# Fitting a nanobody to a chagasin-domain protein

A loop tyrosine stood out in the target site, beside a strand lined largely with nonpolar residues. The target was a proteinase inhibitor I42 chagasin domain-containing protein from Rhodocyclales. The starting nanobody met the tyrosine with its CDR2 loop and the strand with CDR1 and CDR3.

Target: MPHQRLASDIGQTCRIALPSYPGSGATWYVDSAHAPIRITLEETLPEAGRLRAGSQVFALIGDIAGDYELRFVLKRAWHKEIRNSRRIVLQVRQATLGGGGH

Starting nanobody: QVQLQESGGGLVQPGGSLRLSCTASESIFNLLFMGWYRQISGKERELVARIVPEDGVADYSDSVKGRFTITRDNTKNTVYLQMNSLKRGDTAVYYCNAEPILVNRGGNIWGQGTQVTVSS

This is the structural model for those sequences.
Amino acid sequence: MPHQRLASDIGQTCRIALPSYPGSGATWYVDSAHAPIRITLEETLPEAGRLRAGSQVFALIGDIAGDYELRFVLKRAWHKEIRNSRRIVLQVRQATLGGGGH
Amino acid sequence: QVQLQESGGGLVQPGGSLRLSCTASESIFNLLFMGWYRQISGKERELVARIVPEDGVADYSDSVKGRFTITRDNTKNTVYLQMNSLKRGDTAVYYCNAEPILVNRGGNIWGQGTQVTVSS
């Protein structure tokens, strides 16, 4: 499965958007252990038009440096069927002092 | 930085067909959407079609439904716009667009555009 790699500093909010499917009744859920990553669903409706796909926006905040694999699954609340999945690898980095440049 | 390269525009008679291509410089699985906008001379840029690259769900503007089809090829990081039954009103510069999945690190990414002219 393809996966996405992201990096952030400790305490930095990283936001991802996953495509939503309002007509299907399915939504995205976190389907993995994710401590110490704090994950908050922040919904965003489509900006304009009558497009079917919108997005679910998740905020991710890591408090401990490390590499973390997060799995999101698209499913209906009462169903076992996973309709889609997305794997995210989040690298949380200790910020460096001084000229630890970019 | 993702870069987009469009191709496939040109001159065609009414009723004809063209296929536009847009290739992304990196994996399209890192994108929320890819799609096509167009700018008709004297008008604002408008959405034509977009696709969720991962699972292929597509949306279309009302003006092109039934005539245009957006598809993807994940192995080539490419989306296509098949344009059938072209009308003079489809004459425009067509722009490829990509929306990154990482919201706070990216904005919309645009190609340079490709001209489509429908004229007899």
């Amino acid at each position: 499965m393809p996966h996405q790699r992201l990096a952030s500093d400790i305490g930095q909010t990283c936001r991802i958007a996953l495509p939503s499917y309002p007509g299907s009744g399915a939504t995205w859920y976190v389907d993995s252990a994710h401590a110490p990553i704090r994950i908050t669903l922040e919904e965003t409706l489509p900006e304009a038009g009558r497009l079917r796909a919108g997005s679910q926006v998740f905020a991710l905040i890591g408090d401990i440096a490390g590499d973390y694999e997060l799995r999101f699954v698209l499913k209906r609340a009462w169903h076992k069927e996973i309709r889609n999945s997305r794997r995210i690898v989040l690298q949380v980095r200790q910020a460096t002092l001084g000229g630890g440049g970019h | 930085q993702v870069q987009l390269q469009e191709s496939g525009g040109g001159l065609v008679q009414p009723g004809g067909s063209l296929r536009l291509s847009c290739t992304a410089s990196e994996s399209i699985f890192n994108l929320l959407f890819m799609g096509w906008y167009r700018q008709i001379s004297g008008k604002e840029r408008e959405l034509v079609a977009r696709i969720v690259p991962e699972d292929g769900v597509a949306d279309y503007s009302d003006s092109v439904k039934g005539r245009f089809t957006i598809t993807r090829d994940n192995t080539k990081n490419t989306v296509y716009l098949q344009m059938n039954s072209l009308k003079r009103g489809d004459t425009a510069v067509y722009y490829c667009n990509a929306e990154p999945i990482l919201v706070n690190r990216g904005g919309n990414i645009w190609g340079q555009g490709t001209q489509v002219t429908v004229s007899s």

All structures and effects on binding were computed predictions, not measurements. Numbering was sequential along each chain. Each variant was built on the template, the best design so far.

## 1. N30Q and E54H

In CDR1, Asn30 grazed target His3 and Gln4; in CDR2, Glu54 formed a salt bridge with target Arg86. If tested, the variant was expected to come out behind the template. No reliable pose emerged, possibly because histidine lacked the negative charge that suited Arg86.

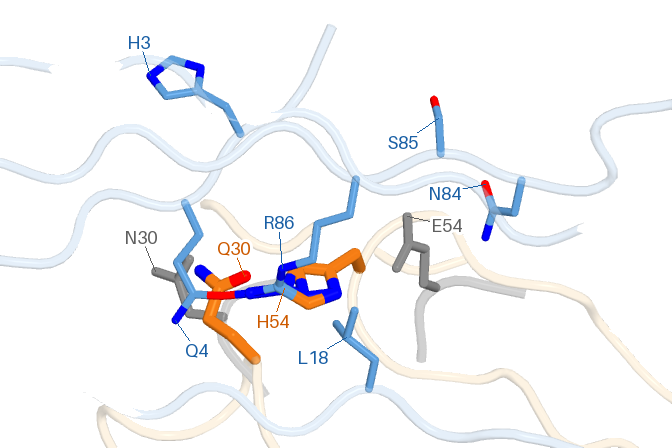
E54H and N30Q, with old side chains gray, new ones orange, and target residues including Gln4 and Arg86 blue. In every panel, a dashed line is a polar contact in that particular model; the text counts only contacts that most of the models share.

## 2. F33P and L102D

CDR1 Phe33 rested on target Ala53, and CDR3 Leu102 on target Leu6. Judged against the template, the pair diminished predicted binding. The binder could not be placed confidently. Proline may have distorted the backbone, or aspartate may have put a charge against a nonpolar surface.

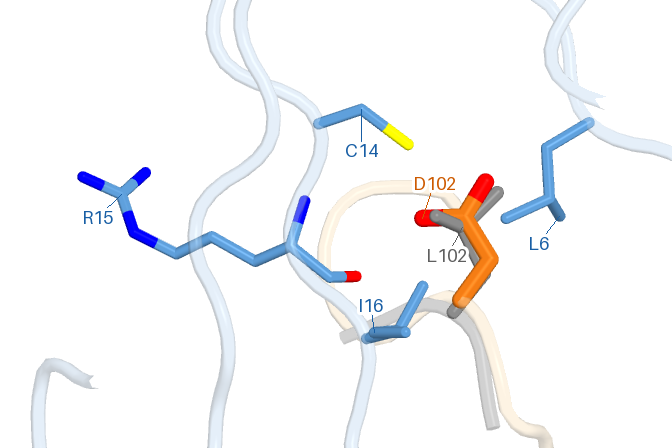
L102D with target Leu6, Cys14 and Ile16.

## 3. L32F and N104Y

CDR1 Leu32 touched target Ala17, Leu18 and Pro19, while CDR3 Asn104 hydrogen-bonded to the target's Thr13 backbone. In predicted binding, this variant was inferior to the template. Its pose was uncertain; either ring might have crowded the target strand.

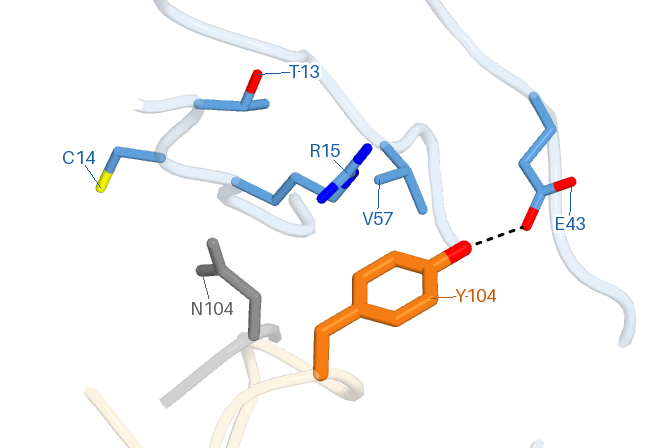
N104Y with target Thr13, Cys14 and Arg15.

## 4. L32I and L102F

These substitutions replaced the leucines lying against target Ala17 to Pro19 and target Leu6. With both, the binder was expected to bind far more tightly, and it became the template. The pose shifted: Ile32 additionally reached target Ser55, and Phe102 covered target Gln4, Arg5, Leu6 and Ile16. Binder Val57 met target Arg52, and binder Asp62 formed a salt bridge with target Arg50. Fuller packing probably helped, though neither substitution was isolated.

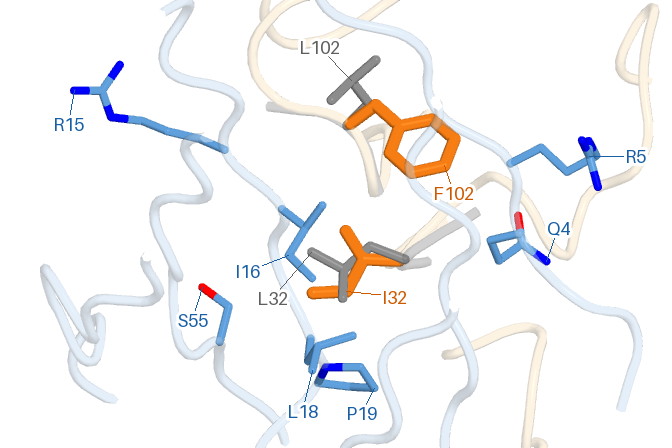
L102F and L32I with target Gln4, Ile16, Pro19 and Ser55.

## 5. F29L and E54D

The backbone of CDR1 Phe29 hydrogen-bonded to target Gln4, and binder Glu54 engaged target Asn84 and Arg86. The substitutions enhanced predicted affinity and were carried forward. Both new residues kept those interactions, while binder Asp62 lost its salt bridge, so the contacts did not explain the gain.

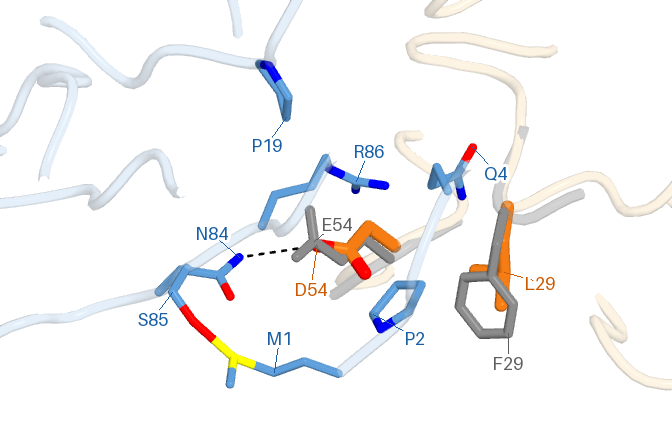
E54D and F29L with target Gln4, Asn84 and Arg86.

## 6. I101R and V103L

CDR3 Ile101 and Val103 made backbone hydrogen bonds with target Ala17 and Arg15 respectively, and both touched target Ile16. The variant was predicted to fall far behind the template if tested. The binder shifted, leaving neither new residue in steady contact. A long, charged arginine plausibly disrupted the pairing along this strand.

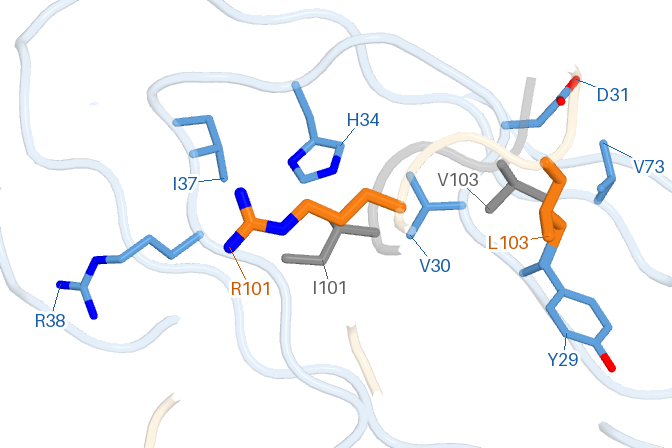
I101R and V103L, the old binder laid onto the new pose, with target Tyr29, Asp31 and His34.

## 7. D59V and F102Y

CDR2 Asp59 lay against target Leu51 and Arg52 and hydrogen-bonded to the backbone of Arg52 and Ala53. Binder Phe102 contacted target Gln4 to Leu6, Ile16 and Ile88. Relative to the template, modelled binding was greatly diminished. Val59 found no steady partner, and Tyr102 touched target Leu6 and Cys14. Valine's inability to make side-chain hydrogen bonds likely contributed.

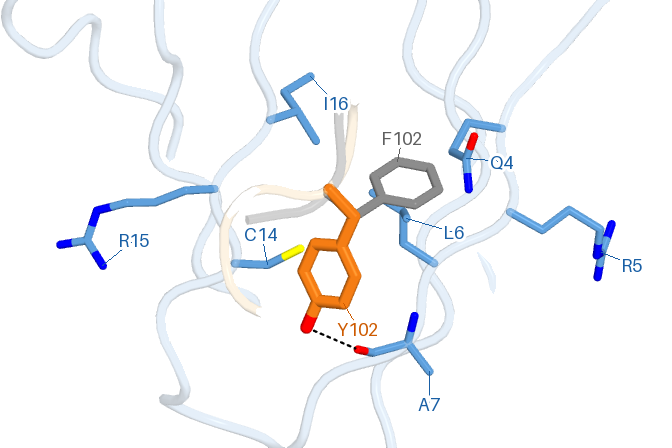
F102Y with target Leu6, Cys14 and Ile16.

## 8. D55G and F102Y

CDR2 Asp55 hydrogen-bonded to target Tyr21, and binder Phe102 occupied the patch around target Leu6. The predictions made this variant an inferior binder to the template. Gly55 lost hold of the tyrosine, and Tyr102 retained only Leu6. The missing hydrogen bond, or a hydroxyl in nonpolar surroundings, could have been responsible.

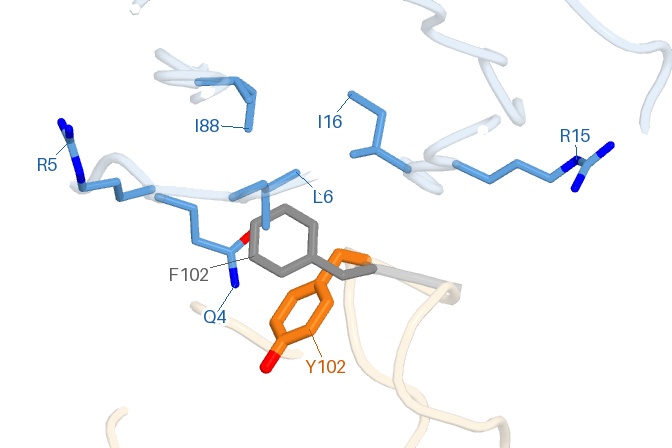
F102Y with target Leu6, Ile16 and Ile88.

## 9. L29A and D55V

Binder Leu29 bonded through its backbone to target Gln4, while binder Asp55 held target Tyr21. With these substitutions, the binder was expected to bind less tightly. Ala29 bonded to target Arg86 instead, Val55 merely leaned on Tyr21, and binder Phe102 left target Arg5 and Ile16. Nonpolar contact may have been a poor replacement for the hydrogen bond to tyrosine.

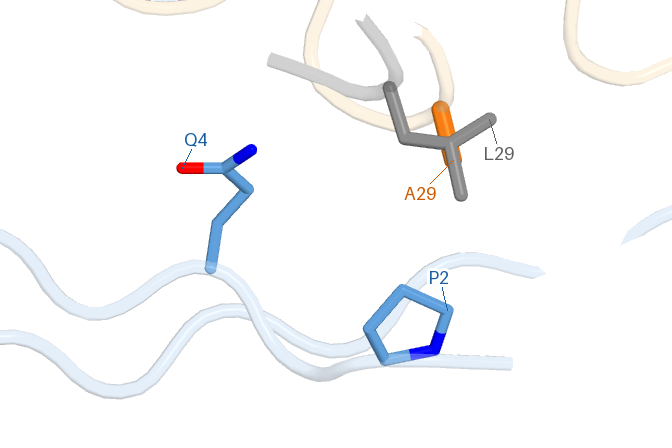
L29A with target Pro2 and Gln4.

## 10. I32W and I101E

Binder Ile32 sat against target Ala17 to Pro19 and Ser55; binder Ile101 touched target Ile16 and paired with Ala17. The substitutions sharply reduced computed affinity. No dependable pose was found. Tryptophan was perhaps too bulky, or glutamate too polar beside Ile16.

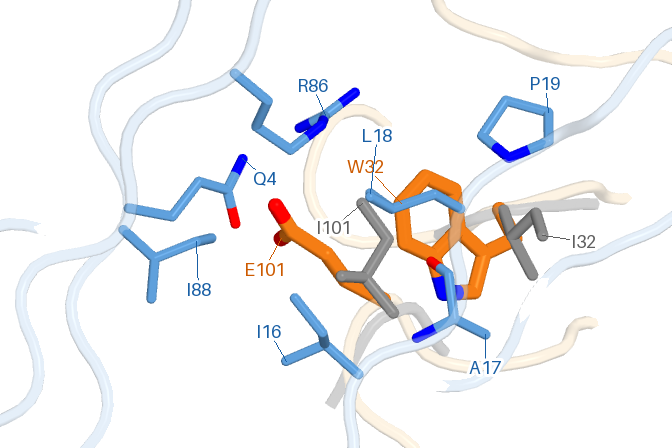
I32W and I101E, laid onto the earlier design's pose, with target Ile16, Ala17 and Pro19.

## 11. I101D and N104R

Binder Ile101 lay along target Ile16 and Ala17, while binder Asn104 touched target Cys14 and bonded to the Arg15 backbone. In a test, this variant was expected to trail the template badly. Its placement was unresolved. Every charged residue tried at position 101 accompanied a large loss, suggesting a nonpolar preference, although Arg104 could also have interfered.

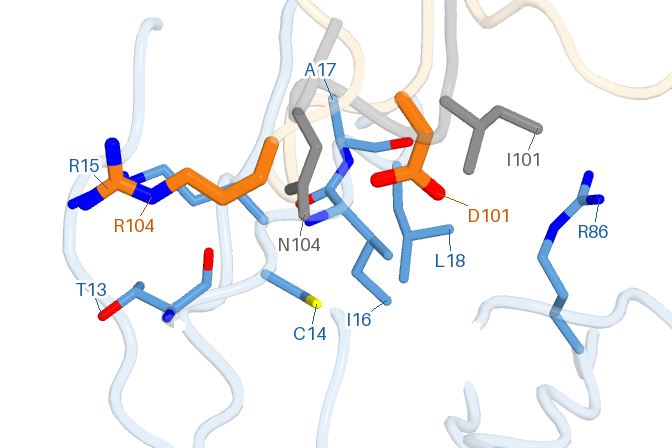
I101D and N104R, laid onto the earlier design's pose, with target Cys14, Arg15 and Ile16.

## 12. I32M and D55V

Binder Ile32 contacted target Ala17 to Pro19 and Ser55, and binder Asp55 bonded to target Tyr21. Against the template, predicted binding was much diminished. No trustworthy pose remained. D55V had accompanied a smaller loss in variant 9, hinting that flexible methionine fitted less well than compact, branched isoleucine.

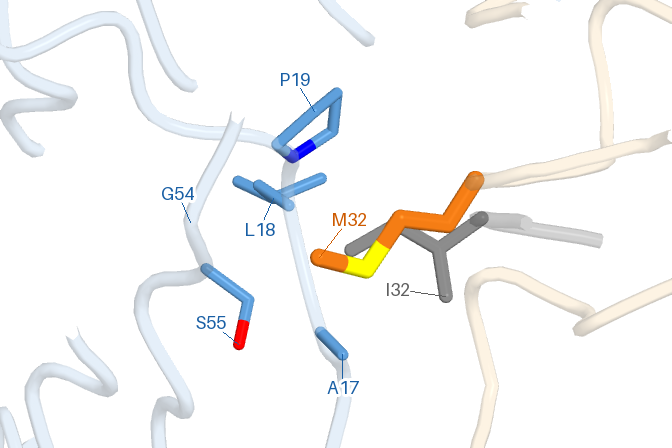
I32M with target Ala17, Pro19 and Ser55.

## 13. L29N and F33Y

The binder's Leu29 backbone bonded to target Gln4, and its Phe33 covered target Ala53 and Gly54. As a binder, the variant was predicted to be far inferior to the template. In a shifted pose, Asn29 only brushed target Arg86, while Tyr33 touched target Pro19 and hydrogen-bonded to the Ser20 and Gly54 backbones. Satisfying the new hydroxyl may have pulled CDR1 out of position.

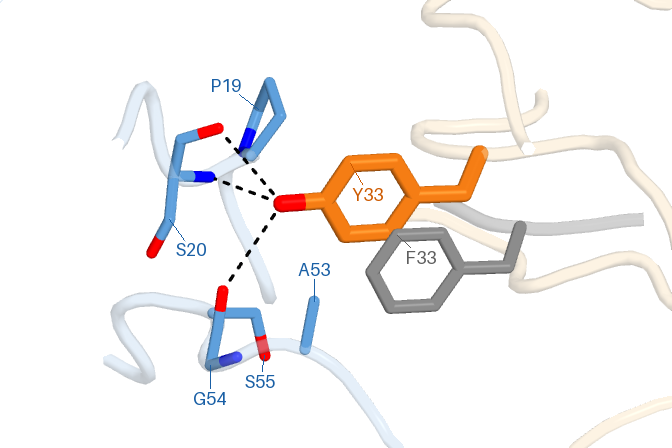
F33Y with target Pro19, Ser20, Ala53 and Gly54.

## 14. F33Y and F102W

The binder's Phe33 and Phe102 rested on the target around Ala53 and Leu6 respectively. With both replaced, it was expected to bind far less tightly. Tyr33 repeated its new hydrogen bonds, and Trp102 met target Leu6, Ala7 and Cys14. As in variant 13, binder Ile32 lost target Ser55 and binder Val57 lost target Arg52, implicating the shared tyrosine without clearing tryptophan.

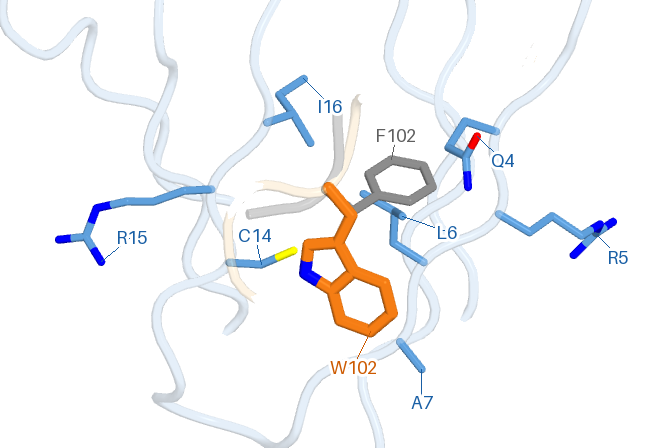
F102W with target Leu6, Ala7 and Cys14.

## 15. I101V and V103L

Binder Ile101 and Val103 both touched target Ile16 while pairing with the target backbone on either side. The substitutions enhanced predicted affinity, making this the template. The backbone bonds persisted; Val101 added target Gln4, and Leu103 exchanged Ile16 for target Ala17 and Val57. Redistributed nonpolar bulk probably improved the fit. Since V103L was accommodated here, arginine was the likelier problem in variant 6.

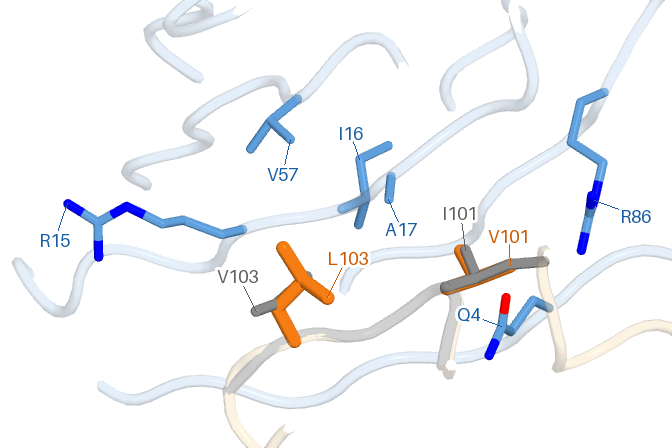
I101V and V103L with target Gln4, Arg15, Ala17 and Val57.

## 16. F33W and L103F

Binder Phe33 lay on target Ala53 and Gly54, and binder Leu103 on target Arg15, Ala17 and Val57. If tested, the variant was expected to finish far behind the template. It had no convincing pose, perhaps because one or both larger side chains outgrew the available space.

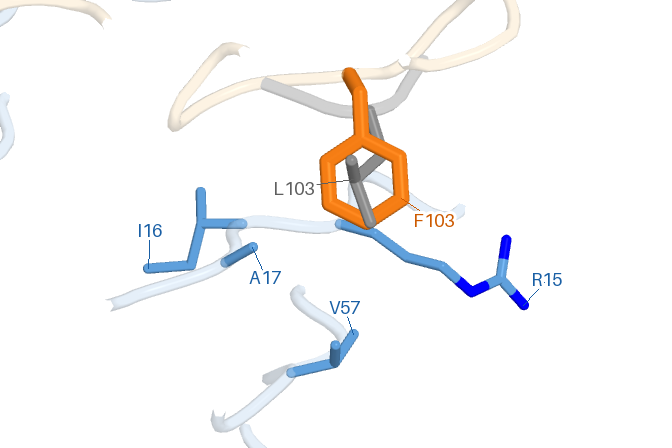
L103F with target Arg15, Ala17 and Val57.

## What the predictions favored

The best design was variant 15, carrying F29L, L32I, E54D, I101V, L102F and V103L. Its interface was confidently modelled, and its predicted binding far exceeded that of the start.

Final nanobody: QVQLQESGGGLVQPGGSLRLSCTASESILNLIFMGWYRQISGKERELVARIVPDDGVADYSDSVKGRFTITRDNTKNTVYLQMNSLKRGDTAVYYCNAEPVFLNRGGNIWGQGTQVTVSS

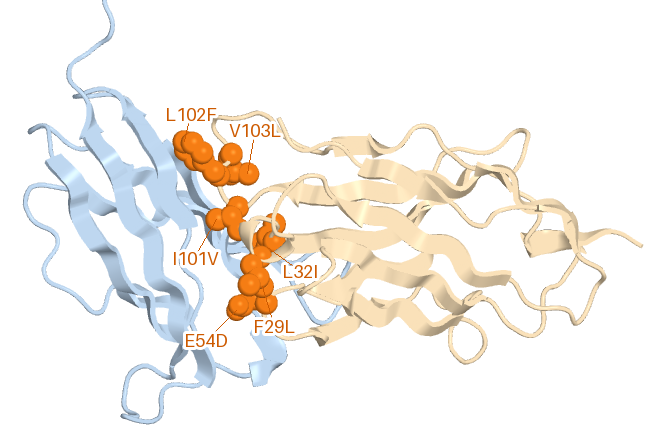
The final complex, with the target pale blue, the binder pale orange, and side chains differing from the start as orange spheres.

The predictions favored a CDR3 paired backbone to backbone with target Arg15 and Ala17. It carried aliphatic Val101 and Leu103, Phe102 against target Leu6, and Asn104 hydrogen-bonding to the target backbone. In CDR1, they favored branched Ile32 near target Pro19 and Phe33 over target Ala53 and Gly54.

CDR2 did best with short acidic side chains: Asp54 for target Asn84, Asp55 for target Tyr21, and Asp59 for the target loop at Arg52 and Ala53.

Because substitutions came in pairs, individual preferences remained inferences. On the binder, the predictions argued against charge at 101, aromatics or methionine at 32, aromatic bulk at 103, and large residues at 104. They also disfavored removing Asp55 or Asp59, and adding a hydroxyl or a larger ring at 33 or 102.